Mutational analysis of a minibinder against a DUF2493 domain-containing protein

The target, a DUF2493 domain-containing protein from metagenomes, had this sequence, which may be one domain of a longer chain: MRFAIVGSRTFNDSILFEGILWDFLRIRRGTIPQDTIISGGAKGADSLAKKYATEESVPYLEFPAEWDKYGKRAGYLRNQTIVDNCDMVLAFWKGVSKGTQDTIEKAKKAKKPTFIVYI

The starting design was an 86-residue minibinder: QHLRDRAYVFSVDLEGTPRLLERLPGDPAAAARLRALLEELSRGDSAVAREIVRLLRRIFGPRVPILAFDRGDGSAPPELYVRRRR

In silico complex, binder last:
């Protein structure tokens, strides 16, 4: 299973991130070693996801925004690519981030399971 | 098995009492307001979700993480969890 980790570019609490990731996996009843982590390669939650995948040897796919190619729309296009390529979304959201909100809305429109952590 | 003091397990069930209400203060008005908001949440309104988070943080603390799970396929209402520290 491929699950996307998205979220606030200012969320840098690695202890809370890992604790919530463990809680998420137990609630979902899945296993970490058999899953692939997807992120957008941004700062914050995305960087915590990459760090975790590296340290725990979890398969990792990154879909960075192509700012040079698409300009201001690159972030929103990248969010759609993330949603298209995942089986579910784990979002770390401060409730006001437009980028994280966009990904959450796209995931709900695609009827994909969405786990939101309001931080 | 269970996430000891780090989270509460609760879900919105249109046919039953939300489990979160088992942990609320003894204020009937706050419990009734939260129950109404949880029923509205099952209809997918994001403004309702933000109000629920605000209310839960007044009850359980201003920085408590709130976890929401929507299966996405309409098979069940969204579930809400309050994650608190020991």
């Amino acid at each position: 299973m491929r699950f996307a980790i998205v979220g606030s570019r200012t969320f840098n609490d690695s202890i809370l991130f890992e604790g919530i990731l463990w809680d998420f996996l137990r609630i979902r009843r899945g296993t970490i070693p058999q899953d692939t982590i997807i992120s957008g390669g941004a700062k914050g939650a995305d960087s915590l996801a990459k760090k975790y995948a590296t340290e725990e040897s979890v398969p990792y796919l990154e879909f960075p925004a192509e700012w040079d190619k698409y300009g201001k729309r690159a972030g929103y296009l990248r969010n759609q690519t993330i949603v298209d390529n995942c089986d579910m979304v784990l979002a770390f959201w401060k409730g006001v981030s437009k980028g994280t909100q966009d990904t959450i809305e796209k995931a709900k429109k695609a009827k994909k399971p969405t786990f939101i952590v309001y931080i | 098995q269970h996430l000891r003091d780090r989270a509460y397990v609760f879900s919105v069930d249109l046919e039953g009492t939300p489990r979160l209400l088992e942990r609320l203060p003894g204020d009937p008005a706050a419990a009734a307001r939260l129950r109404a908001l949880l029923e509205e949440l099952s209809r997918g309104d994001s403004a309702v979700a933000r109000e629920i988070v605000r209310l839960l943080r007044r009850i359980f603390g201003p920085r408590v993480p709130i976890l929401a799970f929507d299966r996405g396929d309409g098979s069940a209402p969204p579930e809400l969890y309050v994650r608190r520290r020991r």

The site centred on the target's C-terminal strand, Thr114 to Tyr118, and a neighbouring helix bearing Ile20, Asp23 and Ile27. The binder's second strand, Ile66 to Asp70, paired with that target strand through backbone hydrogen bonds. Its third helix lay against target Tyr118, and its third strand reached the target helix. All structures and binding effects described here were predicted by computation, and none was measured in a laboratory. Each mutant was made from the current lead, initially the starting design, and compared with it.

The first mutant changed binder Arg57 to Ile and Asp70 to Gln. Arg57, in the third helix, had hydrogen-bonded to the backbone of target Tyr118, while Asp70 paired backbone to backbone with target Thr114. The mutant ranked far lower, and no reliable bound arrangement was found. Both ends of the strand pairing had been altered at once, so neither mutation could be singled out.

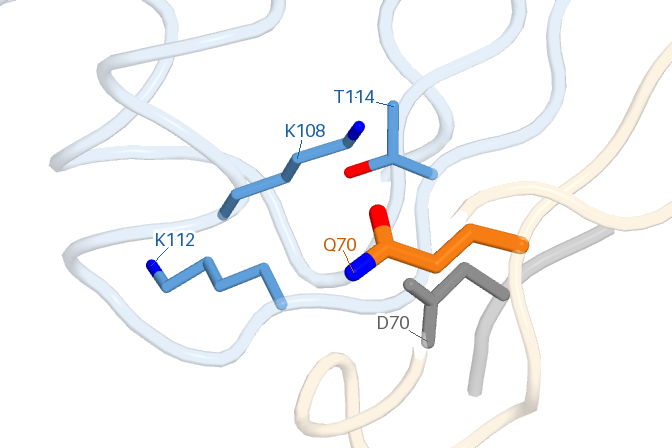
Binder Asp70 to Gln near target Lys108, Lys112 and Thr114, with the old side chain in gray, the new one in orange and target residues in blue. Only one of the repeated predictions is pictured each time, with dashes for its possible hydrogen bonds; the discussion ignores those that don't recur across predictions.

Binder Arg57 to Leu was then tested alone, replacing the same hydrogen-bonding partner of target Tyr118. It was predicted to be deleterious, and the complex could not be modelled with confidence. Leucine has no side-chain donor, which suggested that hydrophobic bulk could not substitute for the polar contact.

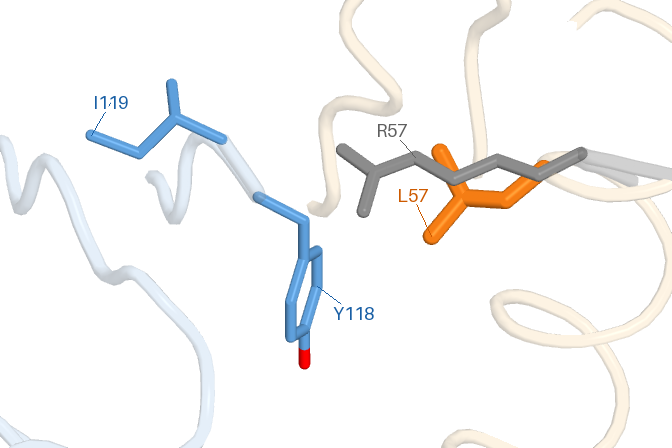
Binder Arg57 to Leu beside target Tyr118 and Ile119.

Binder Arg57 to Ala shortened that side chain to a methyl group. This mutant ranked far lower, again without a dependable placement on the target. Since small and large nonpolar replacements both fared poorly, arginine's reach and hydrogen bonding probably helped to secure the end of the target strand.

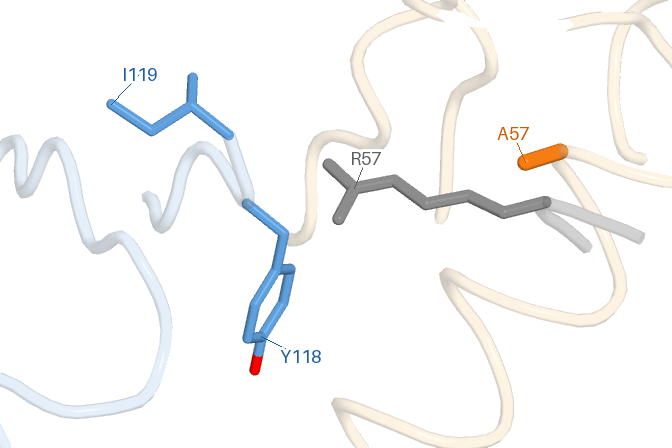
Binder Arg57 to Ala beside target Tyr118 and Ile119.

Binder Phe10 to Glu was combined with Ala68 to Tyr. Phe10, in the first strand, had no persistent target contact, and Ala68 paired through its backbone with target Ile116. The combination was predicted to be strongly beneficial and became the current lead. Tyr68 kept the pairing and also packed against Ile116, while Glu10 stayed clear of the target. Binder Pro65 gained contact with target Leu16, and binder Tyr81 lost contact with target Phe115. The added aromatic packing was a plausible contributor, but an indirect effect of Glu10 was also possible.

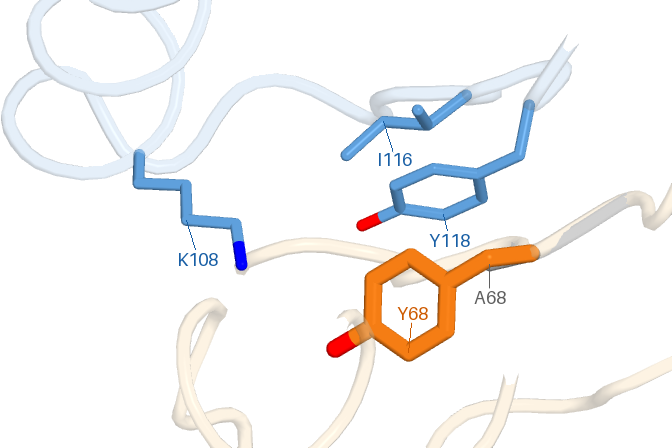
Binder Ala68 to Tyr among target Lys108, Ile116 and Tyr118.

The next mutant changed binder Tyr68 to Ala and Asp70 to Ala, at the positions paired with target Ile116 and Thr114. It ranked far below the current lead. Both backbone pairings survived, but position 68 no longer packed on Ile116, and binder Pro65 and Phe69 lost contact with target Leu16 and Thr114, respectively. Backbone hydrogen bonds alone were apparently insufficient.

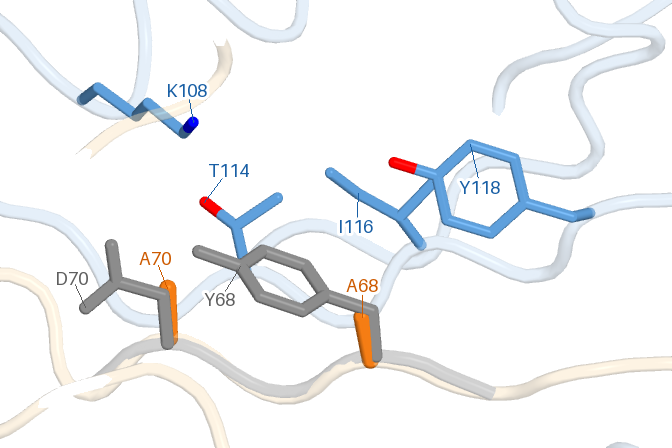
Binder Tyr68 to Ala and Asp70 to Ala with target Lys108, Thr114, Ile116 and Tyr118.

Binder Arg83 to Lys altered a third-strand residue that lay against target Gly19 and Ile20 and formed a salt bridge with target Asp23. The mutant ranked lower. Lysine retained the salt bridge and packed on target Leu16 and Ile20, and binder Leu67 gained contact with Ile20. Charge therefore seemed only part of the requirement, and arginine's flat guanidinium group may have fitted the helix surface better.

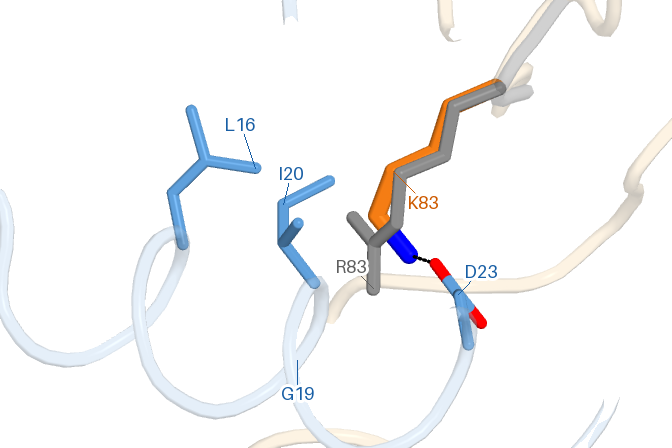
Binder Arg83 to Lys against target Leu16, Gly19, Ile20 and Asp23.

Binder Arg83 to Ala removed both charge and length from this contact with the target helix, and was predicted to be deleterious. Alanine only grazed target Ile20, although binder Leu67 again packed there. Loss of the salt bridge and most of the side-chain packing was the likely cause.

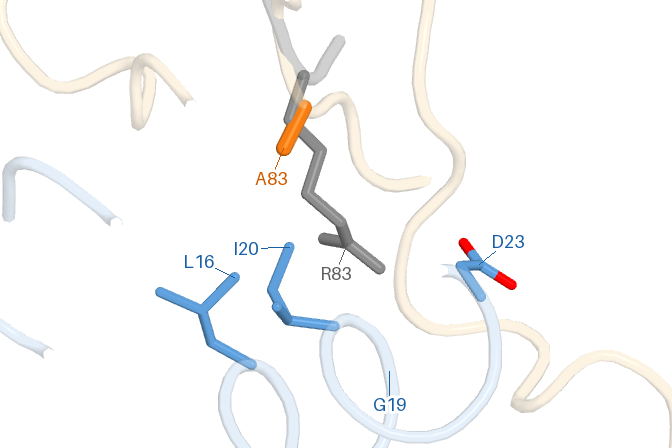
Binder Arg83 to Ala facing target Leu16, Gly19, Ile20 and Asp23.

Binder Val64 to Thr was paired with Tyr68 to Ala. Val64, in a loop, had only brushed target Tyr118, whereas Tyr68 packed on target Ile116. The pair was predicted to be neutral, and the current lead was retained. Thr64 remained peripheral, and Ala68 kept only the backbone pairing. Unless threonine compensated, the tyrosine ring was dispensable. This cast suspicion on Asp70 to Ala in the earlier double alanine mutant, and left open whether Glu10 explained the earlier gain.

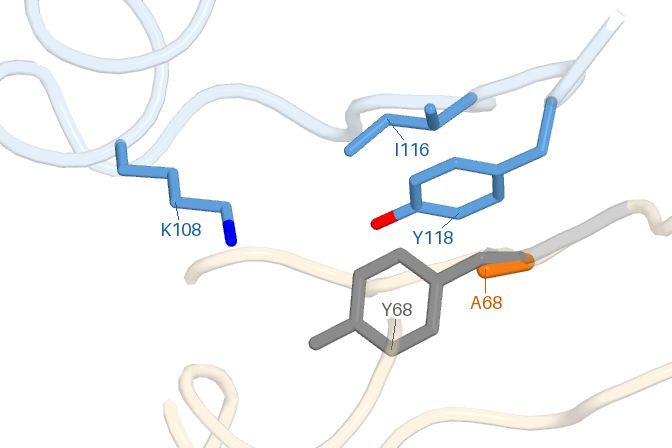
Binder Tyr68 to Ala among target Lys108, Ile116 and Tyr118.

Binder Ile66 to Pro changed the second-strand residue whose backbone hydrogen-bonded with target Tyr118. The predicted effect was strongly deleterious, and no credible complex emerged. Proline lacks an amide hydrogen and restricts the backbone, so it probably disrupted the pairing.

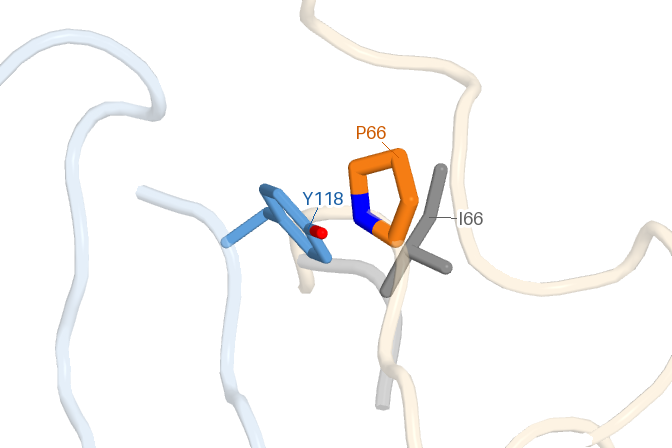
Binder Ile66 to Pro beside target Tyr118.

Another mutant combined binder Leu67 to Lys with Arg71 to Asn. Leu67 had lightly touched target Asp23, Ile27, Ile116 and Val117, and Arg71, in a loop, sat near the like charge of target Arg28. The mutant ranked far lower. Lys67 packed on target Phe115 and Val117, while Asn71 skimmed target Lys111, Lys112 and Pro113. Binder Pro65 lost its packing on target Leu16, as did binder Arg83 on target Gly19 and Ile20. A charge among hydrophobic residues may have outweighed any relief of repulsion, though the mutations were not separated.

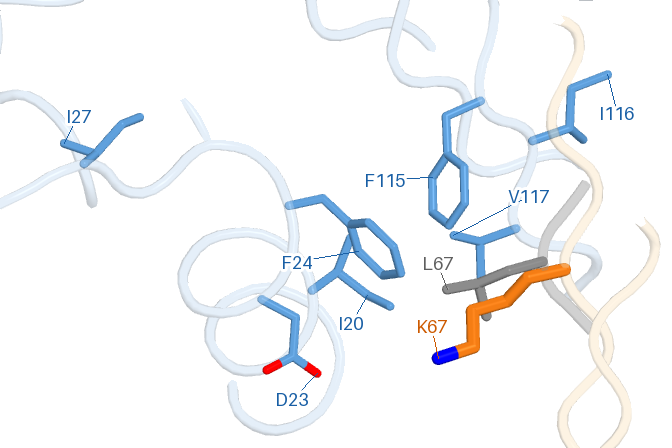
Binder Leu67 to Lys among target Ile20, Asp23, Phe24, Ile27, Phe115, Ile116 and Val117.

Binder Gly44 to Asp was tested with Ile66 to Ala. Gly44, in a loop, had made a backbone hydrogen bond to target Lys108, and Ile66 paired with target Tyr118. Together they were predicted to be strongly deleterious, leaving the binder's position uncertain. Aspartate may have strained the loop, or alanine, a weak strand former, may have loosened the pairing.

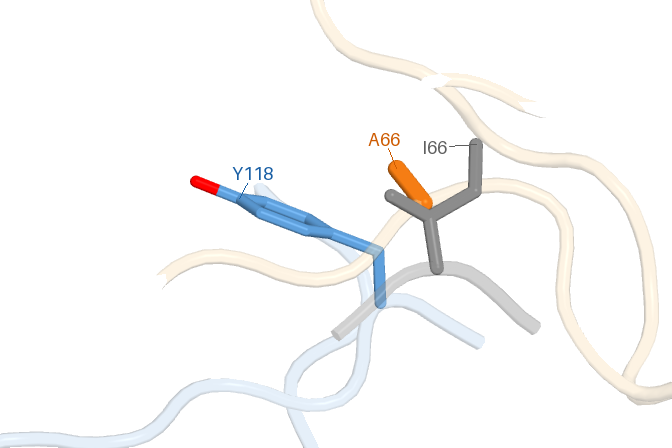
Binder Ile66 to Ala beside target Tyr118.

Binder Asp70 to Met and Arg83 to Met replaced the backbone partner of target Thr114 and the salt-bridge partner of target Asp23. This mutant ranked lower, and the binder shifted on the target. Met70 kept its pairing and packed on target Lys108 and Thr114, while Met83 packed on target Ile20 and Phe24. Binder Leu67 also reached Phe24, and target Arg29 formed a salt bridge with binder Glu79 but approached the like-charged binder Arg71. The new contacts apparently did not repay the loss of the original charged side chains.

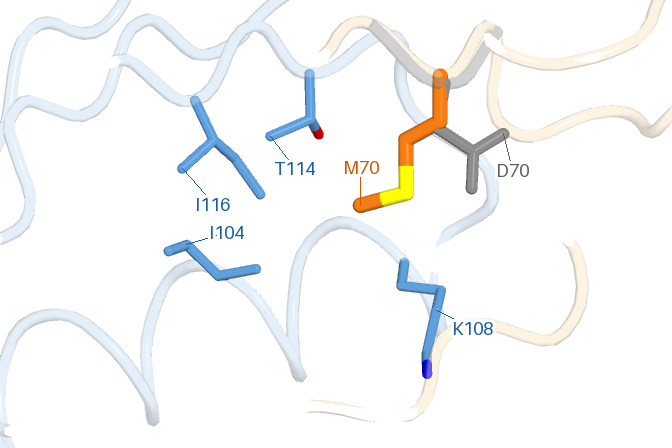
Binder Asp70 to Met among target Ile104, Lys108, Thr114 and Ile116.

Binder Ile66 to Met offered another hydrophobic side chain at the position paired with target Tyr118. It ranked far lower. The backbone hydrogen bond persisted, so the contacts did not explain the result. Proline, alanine and methionine all lack isoleucine's beta branching, which may have stabilized the strand.

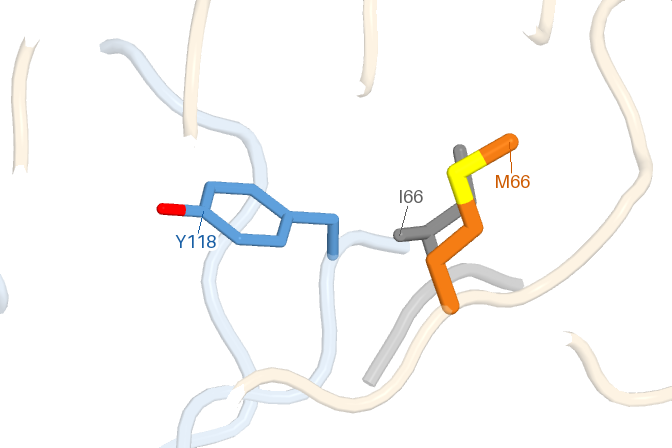
Binder Ile66 to Met beside target Tyr118.

Binder Leu3 to Asn altered an N-terminal loop residue with no lasting target contact. The mutation was predicted to be beneficial and was carried forward into the current lead. Asn3 lightly touched target Gly19, Trp22 and Arg26, binder His2 now packed on Trp22, and binder Arg83 gained contact with target Leu16. The small polar residue may have let the terminus settle against the target helix.

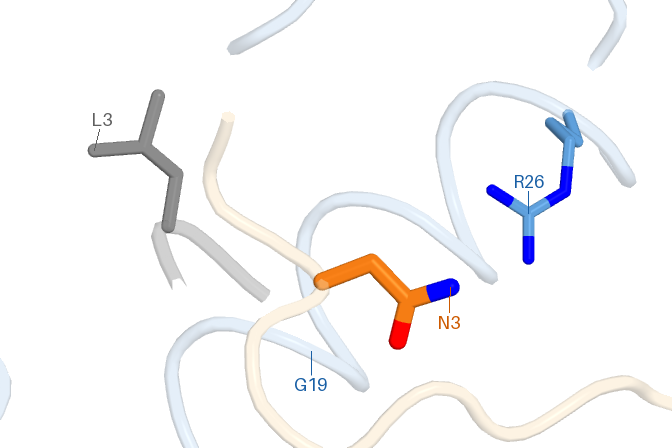
Binder Leu3 to Asn near target Gly19 and Arg26, with the old binder superimposed on the new pose.

Binder Ile52 to Gly was combined with Phe69 to Pro. Ile52, in the third helix, made no regular target contact, whereas Phe69 packed on target Met88, Pro113, Thr114 and Phe115. The mutant ranked far lower and yielded no trustworthy binding mode. Glycine could have destabilized the helix, while proline removed an aromatic ring and could have distorted the strand.

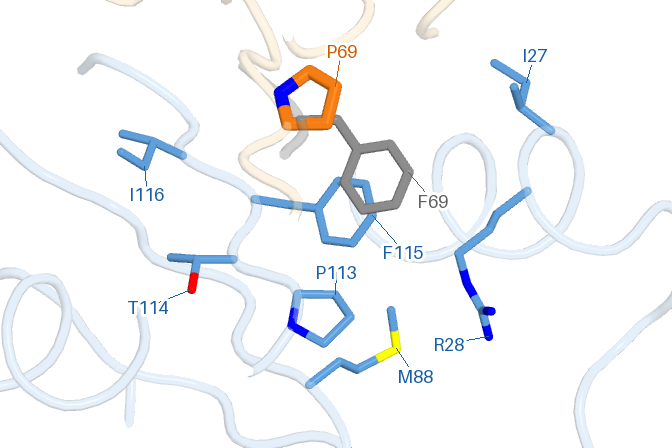
Binder Phe69 to Pro among target Ile27, Arg28, Met88 and Pro113 to Ile116.

Binder Pro25 to Glu, in a loop without sustained target contact, accompanied Tyr81 to Phe, at a third-strand position resting on target Ile27. The pair was predicted to be deleterious. Phe81 still packed on Ile27 and Glu25 stayed off the target, but binder Ser46 lost its hydrogen bond to target Lys108, hinting at an indirect effect.

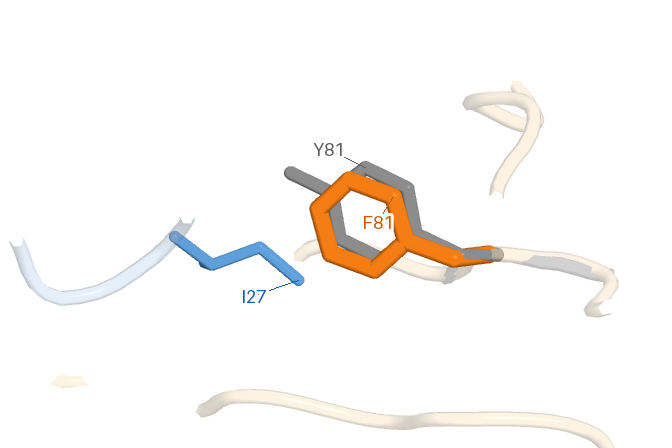
Binder Tyr81 to Phe, in the double mutant, beside target Ile27.

Binder Tyr81 to Phe was also made alone, removing the hydroxyl from the ring against target Ile27. It ranked about level with the current lead and was not adopted. The packing remained, and binder Tyr68 gained contact with target Tyr118. The hydroxyl thus appeared unnecessary, implicating Pro25 to Glu in the preceding decline, perhaps through lost loop rigidity.

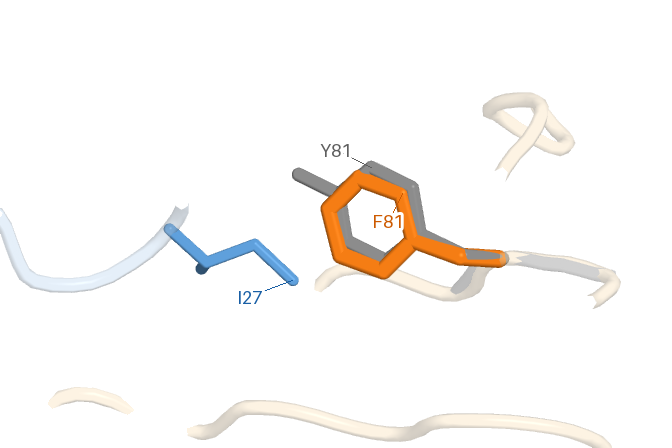
Binder Tyr81 to Phe, as a single mutation, beside target Ile27.

The best design carried Leu3 to Asn, Phe10 to Glu and Ala68 to Tyr. It ranked far higher than the starting design, and its interface was predicted with confidence.

Its sequence was: QHNRDRAYVESVDLEGTPRLLERLPGDPAAAARLRALLEELSRGDSAVAREIVRLLRRIFGPRVPILYFDRGDGSAPPELYVRRRR

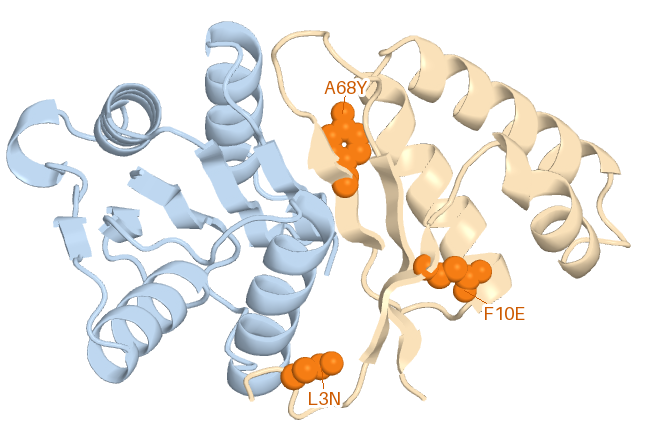
The final complex, with the target in pale blue, the binder in pale orange and the side chains that differ from the start as orange spheres.

Overall, the predictions favored a binder strand paired through positions 66, 68 and 70 with target Tyr118, Ile116 and Thr114. They favored beta-branched isoleucine at binder position 66, arginine at 57 for the backbone of target Tyr118, and arginine at 83 for target Asp23 and the surrounding helix. Evidence from double mutants also supported keeping binder Leu67 and Phe69 against the hydrophobic surface around target Phe115, along with binder Asp70 and Pro25. Binder position 68 appeared to accept alanine or tyrosine, and position 81 either tyrosine or phenylalanine. At the periphery, asparagine was preferred to leucine at binder position 3, and Glu10 was worth retaining although its contribution was never isolated. The changes to avoid, on these predictions, were replacing either of the two arginines or Ile66, putting proline in the pairing strand and, more tentatively, placing a charge at binder position 67.